Side-chain replacements in a nanobody against an Alicyclobacillus thioredoxin family protein

The target is a thioredoxin family protein from Alicyclobacillus: MFKEISDTEVLEVAAQEKNVIVFFYTPLCGTCKLARRMLEIVAATLPGLVIYTCDANFARPLLEAFEVQSVPALAYLRDGELTSLQFAFHGVDDLYARIKQFFSASERAE

The starting nanobody, numbered sequentially rather than by an antibody scheme: EVQLVESGGRLVRTGGSLRLSCAASGYTRNLLVTGWFRQAPGKEREVVAAINLISSRTWYADSVKGRFTISRDNAKNTVYLQMNSLKPEDTAVYYCARGDLFTRRSHRAESYHYWGQGTQVTVSS

Computed backbone of the complex, before any changes:
Amino acid sequence: MFKEISDTEVLEVAAQEKNVIVFFYTPLCGTCKLARRMLEIVAATLPGLVIYTCDANFARPLLEAFEVQSVPALAYLRDGELTSLQFAFHGVDDLYARIKQFFSASERAE
Amino acid sequence: EVQLVESGGRLVRTGGSLRLSCAASGYTRNLLVTGWFRQAPGKEREVVAAINLISSRTWYADSVKGRFTISRDNAKNTVYLQMNSLKPEDTAVYYCARGDLFTRRSHRAESYHYWGQGTQVTVSS
């Protein structure tokens, strides 16, 4: 499932949810469209997965705080902190493994 | 309107202890990090400690490690700084500040959007 949110809403979901994935993009970015299609396939194979989407054109203060240098980007957030950034979208299998690893690491940190 | 109010600053003797409080009011749901800063006369403002208000993960400046402890009480929207083994070098105005998220840049004053008016701590020899 994909949910479009504003930059201020990123901070709100980070306060409410233990694990958050945000996809930063711009509308005129061809590589962002390709990355989104890969993520849609991953989301179809992972029931209950929510990927938040945020238009980078309207998120400059947040992009600076996270040190997001380019789009497309995946930001991985846990417990109100950015844990990692991903700029390389090599394929569905790579994205699936990375996303699954993110949630598995959270379960062990309890 | 977000407001931060520090309290607890006073005169104490070298070796003494003191607890500062930072009470926040207004809309703070998206302000997930608190930092304590201090400024001595004639010196630049410097970071003392920071805390992630979600996880309680902390960071301390080397000059205060082992002596100062930052903590939070989210129910009261309040952050504390427990200062032990105080030295004359700890004399300063202490400020609390709130920012978006706890990051590797949370030692920087530029990461904070709201500031209190400060509370004076004086450590006598």
């Amino acid at each position: 499932m994909f949910k479009e949110i504003s930059d201020t809403e990123v901070l709100e979901v980070a306060a409410q949810e233990k694990n958050v994935i945000v996809f930063f993009y711009t509308p005129l970015c061809g590589t962002c469209k390709l990355a989104r299609r890969m993520l849609e396939i991953v989301a179809a194979t992972l029931p209950g997965l929510v990927i938040y989407t945020c238009d980078a054109n309207f998120a400059r203060p947040l992009l600076e705080a996270f040190e997001v240098q380019s789009v497309p980007a995946l930001a991985y957030l846990r417990d109100g902190e950015l844990t990692s950034l991903q700029f390389a979208f090599h394929g569905v299998d790579d994205l699936y493994a990375r996303i699954k690893q993110f949630f598995s690491a959270s379960e062990r940190a309890e | 309107e977000v407001q931060l109010v520090e309290s607890g600053g006073r005169l104490v003797r070298t070796g003494g202890s003191l607890r500062l409080s930072c009470a926040a009011s207004g809309y703070t749901r998206n302000l997930l990090v608190t930092g304590w800063f201090r400024q001595a006369p004639g010196k630049e403002r410097e970071v003392v400690a920071a805390i992630n208000l979600i996880s309680s993960r902390t960071w301390y400046a080397d000059s205060v490690k082992g002596r100062f402890t930052i903590s939070r009480d989210n129910a009261k929207n309040t952050v504390y700084l427990q200062m032990n083994s105080l030295k004359p070098e700890d004399t300063a105005v202490y400020y609390c500040a709130r920012g978006d998220l706890f990051t590797r840049r949370s030692h920087r004053a530029e990461s904070y959007h709201y500031w209190g008016q400060g509370t004076q701590v004086t450590v006598s020899s």

All structures and changes in binding described here are computed predictions, not measurements.

1. With binder leucine 32 changed to aspartate and phenylalanine 102 to leucine, predicted affinity comes out far behind that of the starting design. Originally, Leu32 in CDR1 rests on target Ala15, and Phe102 in CDR3 lies against target Glu81. The mutant cannot be placed reliably on the target. Burying a charge and removing an aromatic ring could each be costly, but their effects cannot be separated here.

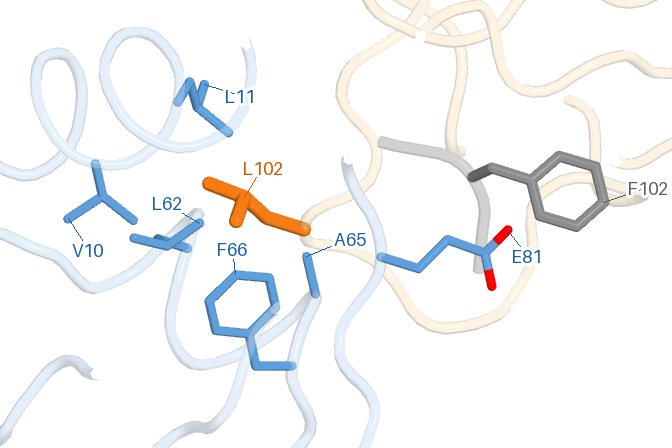
Phenylalanine 102 to leucine, overlaid on the earlier pose, with the old side chain gray, the new one orange and target residues including Phe66 and Glu81 blue. Each close-up shows one of several predicted models, with close polar atoms joined by dashes; the text follows the consensus of the predictions, so the two can differ.

2. Changing binder phenylalanine 102 to tryptophan improves predicted target engagement. Trp102 still lies against target Glu81, and its backbone now hydrogen bonds to the backbone of target Gly80 and Leu82. Binder Asn52 trades its hydrogen bond to target Glu81 for one to the Gly80 backbone. The larger ring may seat CDR3 where it can pair with the target's strand. This mutant becomes the running best.

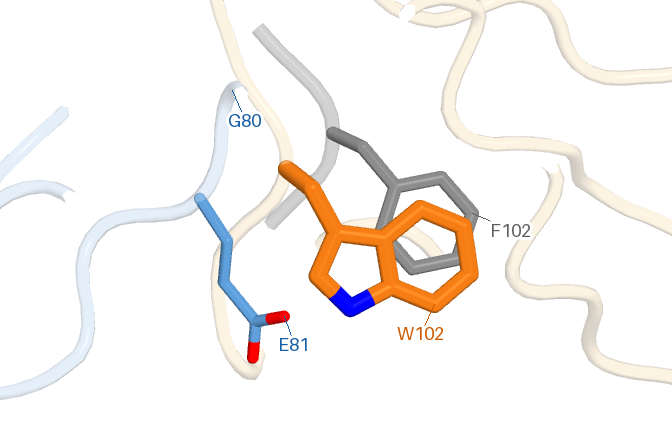
Phenylalanine 102 to tryptophan, beside target Gly80 and Glu81.

3. As far as predicted binding goes, binder isoleucine 54 to arginine is strongly detrimental. Ile54 in CDR2 sits against target Ala15, Asp79 and Gly80. Arginine forms a salt bridge with Asp79 and a hydrogen bond to the Ala15 backbone, but leaves Gly80, while binder Tyr27 and Asn52 lose hydrogen bonds. Attractive new polar contacts need not improve the interface as a whole.

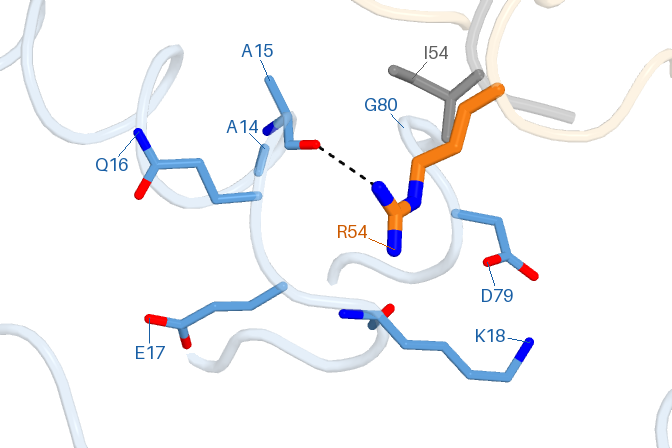
Isoleucine 54 to arginine, near target Ala15, Asp79 and Gly80.

4. If binder aspartate 100 is changed to tryptophan, the nanobody is expected to bind better. Asp100 in CDR3 touches only target Leu11, whereas Trp100 extends across Leu11, Pro61, Leu62 and Ala65. This patch is nonpolar, so a ring probably suits it better than a carboxylate, which must shed water without finding a partner. Trp100 joins Trp102 in the running best.

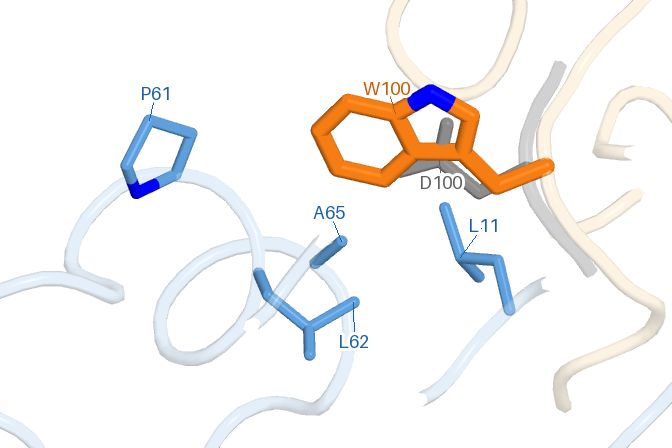
Aspartate 100 to tryptophan, with target Leu11, Pro61, Leu62 and Ala65.

5. On this new background, the predicted affinity conferred by binder isoleucine 54 to arginine roughly equals that of the running best. Arginine again bonds to target Asp79 and the Ala15 backbone, but now keeps the contact with target Gly80, and binder Tyr27 keeps its hydrogen bond. That may explain the milder result than in mutant 3. With nothing gained, Ile54 stays.

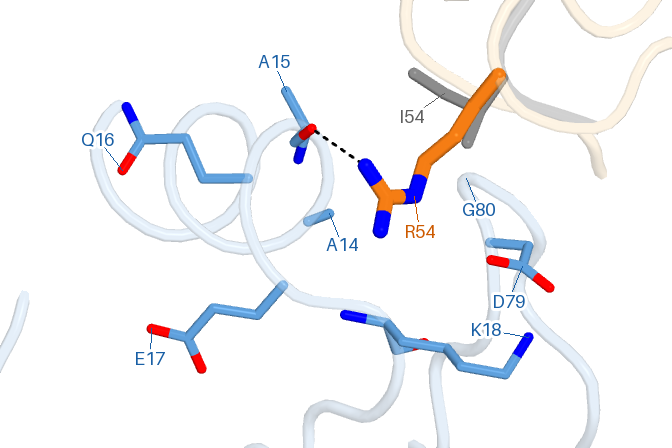
Isoleucine 54 to arginine, among target residues including Ala15, Lys18, Asp79 and Gly80.

6. Set against the running best, the mutant changing binder tryptophan 102 to methionine comes out far behind in computed affinity. Met102 retains the contact with target Glu81 and the backbone bond to Leu82, but loses the backbone bond to Gly80. A flexible chain may brace the loop less well than a broad, rigid ring.

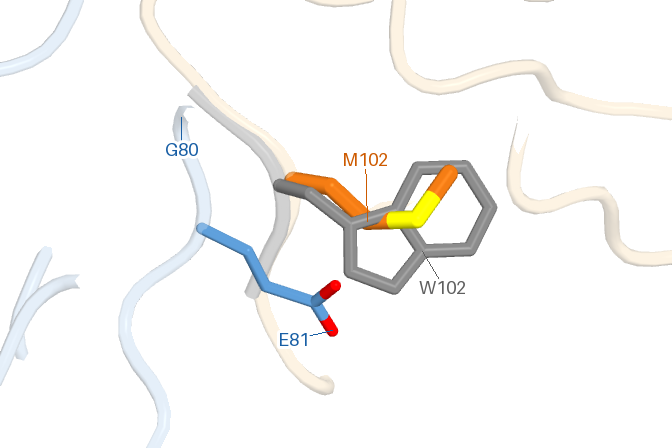
Tryptophan 102 to methionine, beside target Gly80 and Glu81.

7. Changing binder asparagine 52 to arginine sharply reduces modelled target engagement. Asn52 in CDR2 hydrogen bonds to the backbone of target Asp79. Arginine instead forms a salt bridge with target Glu81, and binder Ile54 loses touch with target Gly80. The short amide seems to fit this target loop in a way that a long, charged chain cannot.

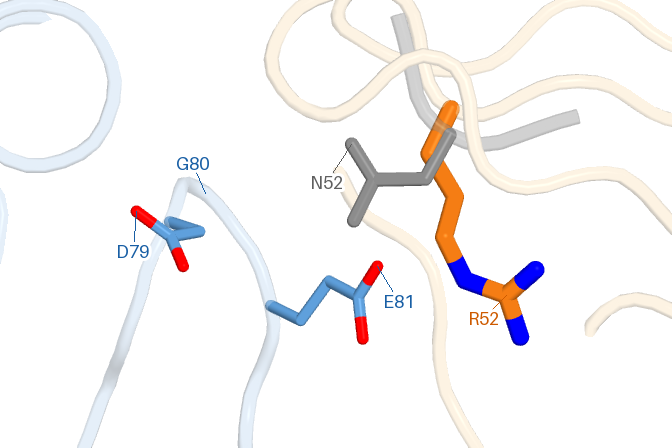
Asparagine 52 to arginine, with target Asp79, Gly80 and Glu81.

8. For predicted binding, changing binder threonine 34 to serine together with tryptophan 100 to tyrosine is beneficial. Neither residue at position 34, in CDR1, makes a lasting target contact. Tyr100 keeps target Leu11 and Pro61 but gives up Leu62 and Ala65. Meanwhile binder Leu101 gains target Leu11 and Leu82, and binder Asn52 regains the target Gly80 backbone. A smaller ring may let its neighbors settle, though the serine could also act indirectly. Both replacements enter the running best.

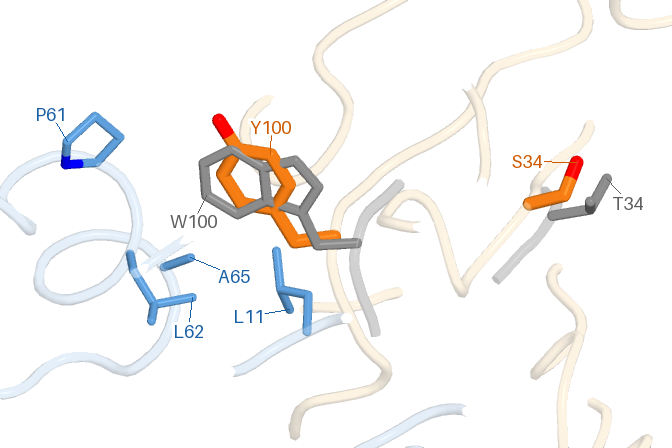
Tryptophan 100 to tyrosine and threonine 34 to serine, with target Leu11, Pro61, Leu62 and Ala65.

9. If binder leucine 101 is changed to valine, the nanobody is predicted to bind about equally well. Leu101 in CDR3 touches target Leu11, Phe66, Gly80, Glu81 and Leu82. The shorter valine no longer reaches Leu11 or Leu82, which suggests that those contacts are dispensable at this position. The running best keeps leucine.

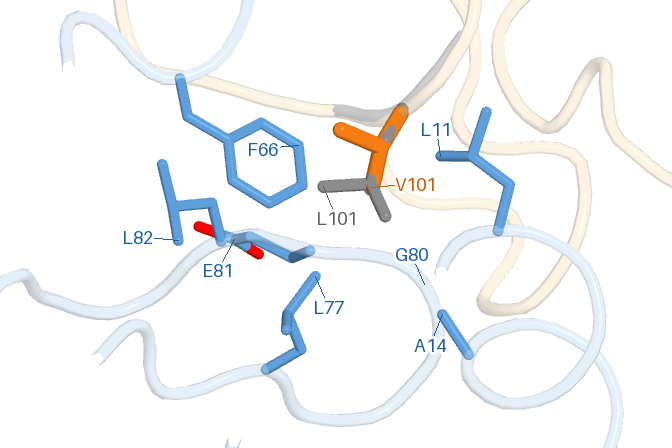
Leucine 101 to valine, among target residues including Leu11, Phe66, Glu81 and Leu82.

10. The computed affinity conferred by binder tyrosine 100 to aspartate plus arginine 104 to glycine trails that of the running best by a wide margin. These CDR3 replacements remove the ring covering target Leu11 and Pro61 and the charge paired with target Glu67, and no dependable binding arrangement emerges. Mutant 4 suggests that aspartate is part of the problem, but the share due to glycine is unknown.

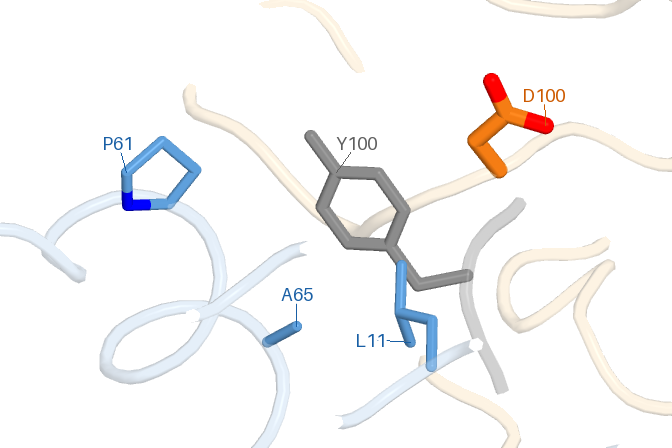
Tyrosine 100 to aspartate, near target Leu11, Pro61 and Ala65.

11. With binder tyrosine 27 changed to histidine, predicted affinity comes out about even with the running best. Tyr27 in CDR1 hydrogen bonds to target Glu12, while histidine finds no consistent partner. The bond apparently contributes little, perhaps because water serves the glutamate nearly as well. Tyr27 is retained.

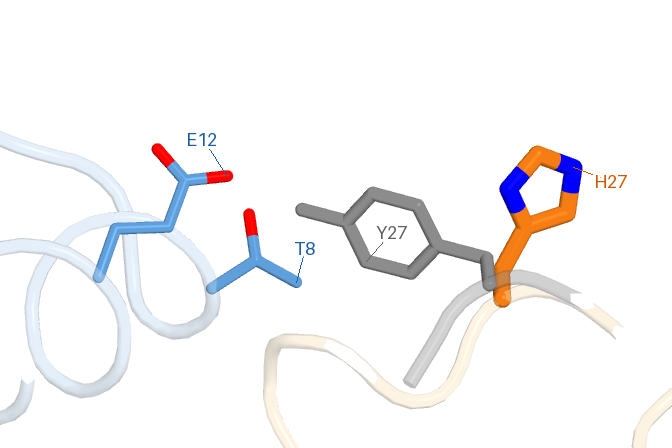
Tyrosine 27 to histidine, near target Thr8 and Glu12.

12. Changing binder tyrosine 27 to glutamate leaves modelled engagement comparable to the running best. The hydrogen bond to target Glu12 disappears again, and binder Arg29 now forms a salt bridge with that residue. This might compensate, although histidine is tolerated without such help, so position 27 may simply be permissive. The replacement is not kept.

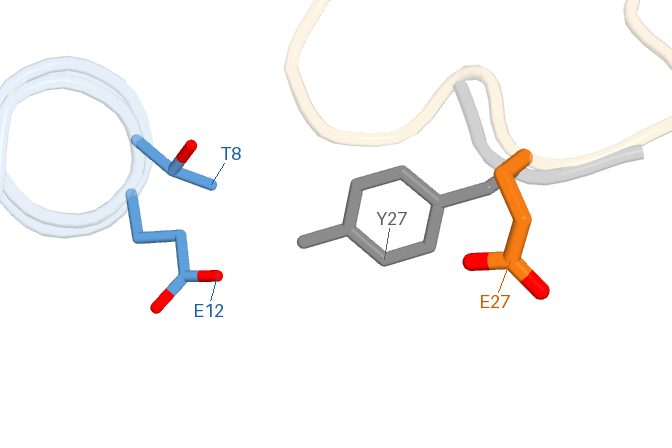
Tyrosine 27 to glutamate, near target Thr8 and Glu12.

13. In terms of expected binding, binder isoleucine 54 to leucine is detrimental. Both isomers touch target Ala15, Asp79 and Gly80, so the contacts do not explain the loss. Isoleucine branches closer to the backbone, and that shape may fit more snugly.

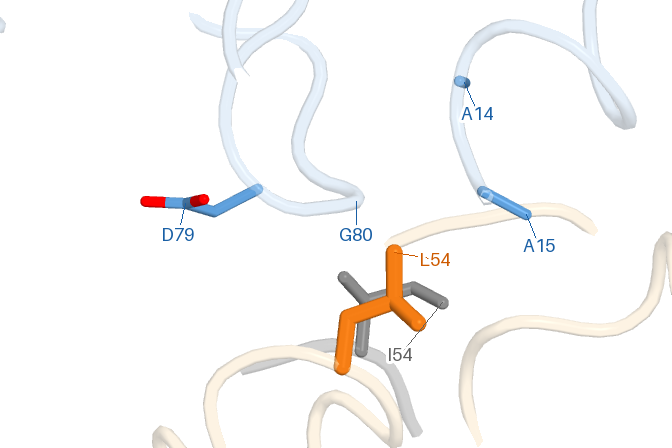
Isoleucine 54 to leucine, with target Ala14, Ala15, Asp79 and Gly80.

14. If binder tryptophan 102 is changed to histidine, the nanobody is predicted to bind far worse. Tryptophan lies on target Glu81 with backbone bonds to Gly80 and Leu82, whereas the histidine mutant has no trustworthy placement. Aromatic character alone seems insufficient, as histidine is smaller and more polar.

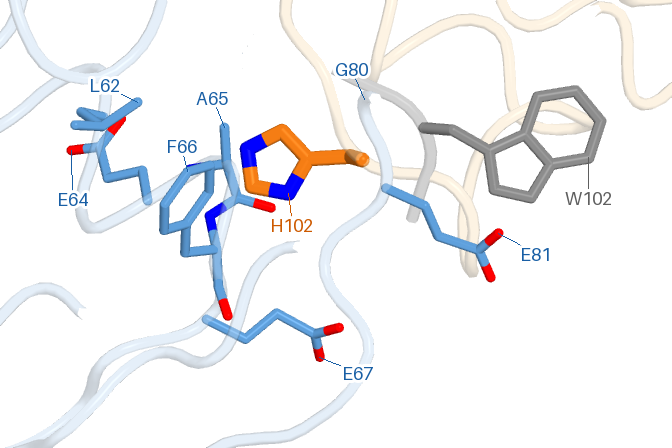
Tryptophan 102 to histidine, overlaid on the earlier pose, with target residues including Phe66, Gly80 and Glu81.

15. The predicted affinity conferred by binder asparagine 52 to valine falls far short of the running best. Valine touches target Gly80 and Glu81, but its side chain cannot make asparagine's hydrogen bonds to the Asp79 and Gly80 backbone. Binder Ile54 and Tyr100 also lose contacts. Together with mutant 7, this points to hydrogen bonding with the target backbone as the job of position 52.

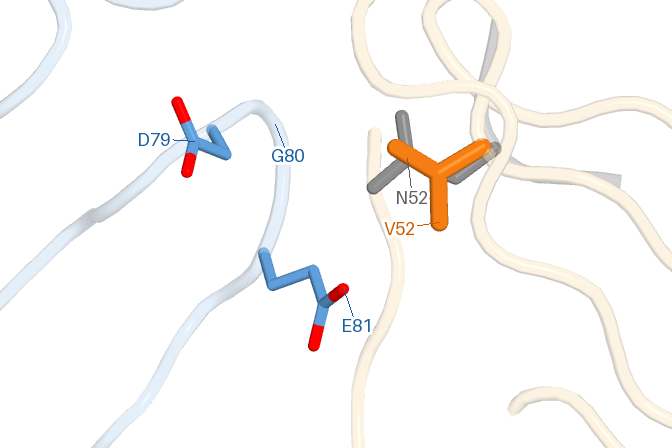
Asparagine 52 to valine, with target Asp79, Gly80 and Glu81.

16. The mutant combining binder leucine 32 to phenylalanine with tyrosine 100 to arginine comes out far behind the running best in modelled affinity. The nanobody shifts on the target: position 32 moves from target Ala14 and Ala15 to Leu11 and Ala65, while position 100 leaves target Leu11 and Pro61 and only grazes Ala65 and Glu67. Binder Asn52 loses its bond to target Asp79. Extra bulk at 32, a charge on the nonpolar patch, or both could be responsible.

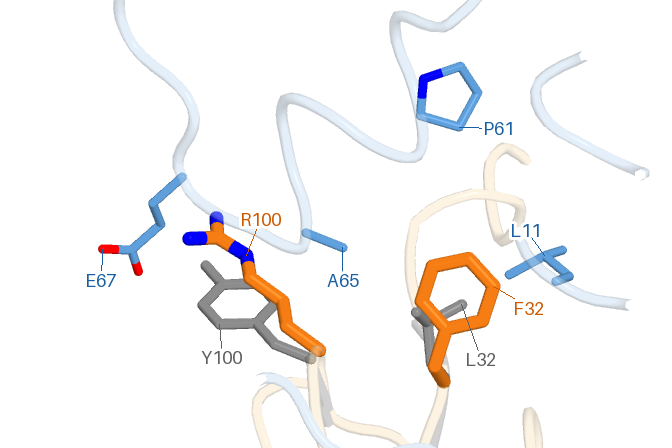
Leucine 32 to phenylalanine and tyrosine 100 to arginine, with the old binder overlaid on the new pose near target Leu11, Pro61, Ala65 and Glu67.

17. Changing binder isoleucine 54 to leucine along with arginine 105 to glutamate greatly reduces predicted engagement. Position 54 keeps its partners. In CDR3, however, Arg105 forms a salt bridge with target Glu67, and glutamate puts a like charge there instead. Leucine alone costs less in mutant 13, so the charge reversal probably adds to the damage.

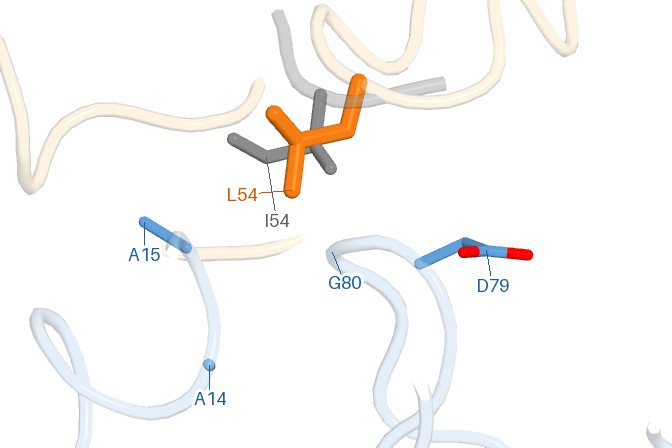
Isoleucine 54 to leucine, beside target Ala14, Ala15, Asp79 and Gly80.

18. As far as computed binding goes, binder isoleucine 54 to methionine is detrimental. Methionine keeps isoleucine's partners and adds target Ala14. However, binder Asn52 loses its bond to target Gly80, and binder Leu101 lets go of target Leu11 and Leu82. The longer chain may gain its contact at the expense of the surrounding fit.

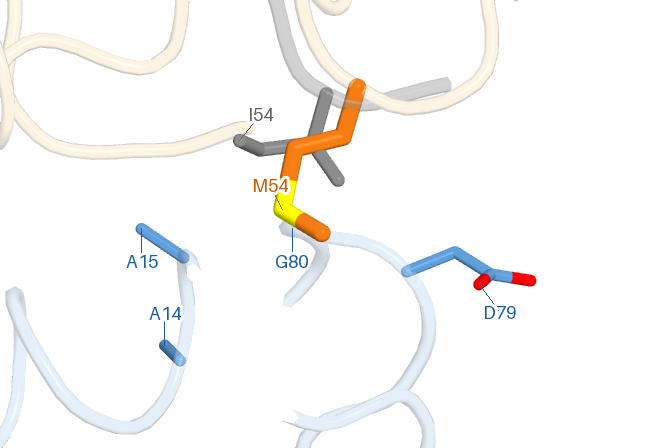
Isoleucine 54 to methionine, with target Ala14, Ala15, Asp79 and Gly80.

The overall best is mutant 8, which is predicted to bind far better than the starting nanobody. Relative to the start, it carries threonine 34 to serine, aspartate 100 to tyrosine and phenylalanine 102 to tryptophan.

Its sequence is: EVQLVESGGRLVRTGGSLRLSCAASGYTRNLLVSGWFRQAPGKEREVVAAINLISSRTWYADSVKGRFTISRDNAKNTVYLQMNSLKPEDTAVYYCARGYLWTRRSHRAESYHYWGQGTQVTVSS

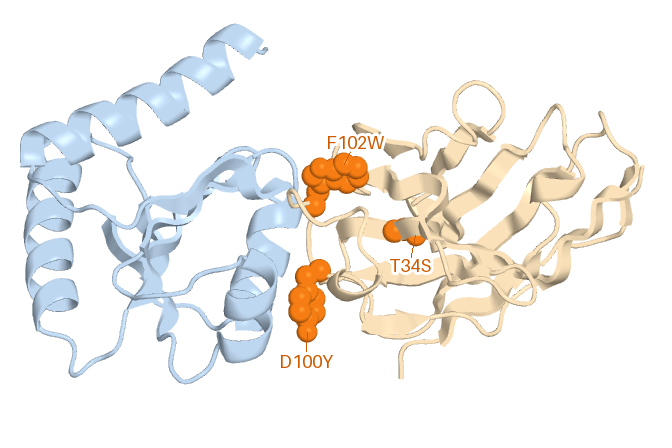
The whole final complex, with the target pale blue, the binder pale orange and the replaced side chains Ser34, Tyr100 and Trp102 as orange spheres.

The predictions favor a binder that holds the target's loop and strand from Asp79 to Leu82 through hydrogen bonds to their backbone. That calls for tryptophan at binder position 102, preferred over phenylalanine, methionine and histidine, and the small amide of asparagine at 52. Beside these, isoleucine at 54 suits the surface formed by target Ala15, Asp79 and Gly80, and neither leucine, methionine nor arginine improves on it.

Over the nonpolar patch around target Leu11 and Pro61, the predictions favor an aromatic residue at binder position 100, with tyrosine doing best when accompanied by Ser34. Position 101 accepts either leucine or valine, and position 27 tolerates both replacements tried. Leucine at 32 and the arginines at 104 and 105, which both face target Glu67, appear worth keeping, although the evidence for them comes only from paired replacements.

The changes to avoid, by these predictions, are a smaller side chain at 102, a charge against the nonpolar patch, an acid facing target Glu67, and any new salt bridge or nonpolar contact gained by giving up binder Asn52's hold on the target backbone.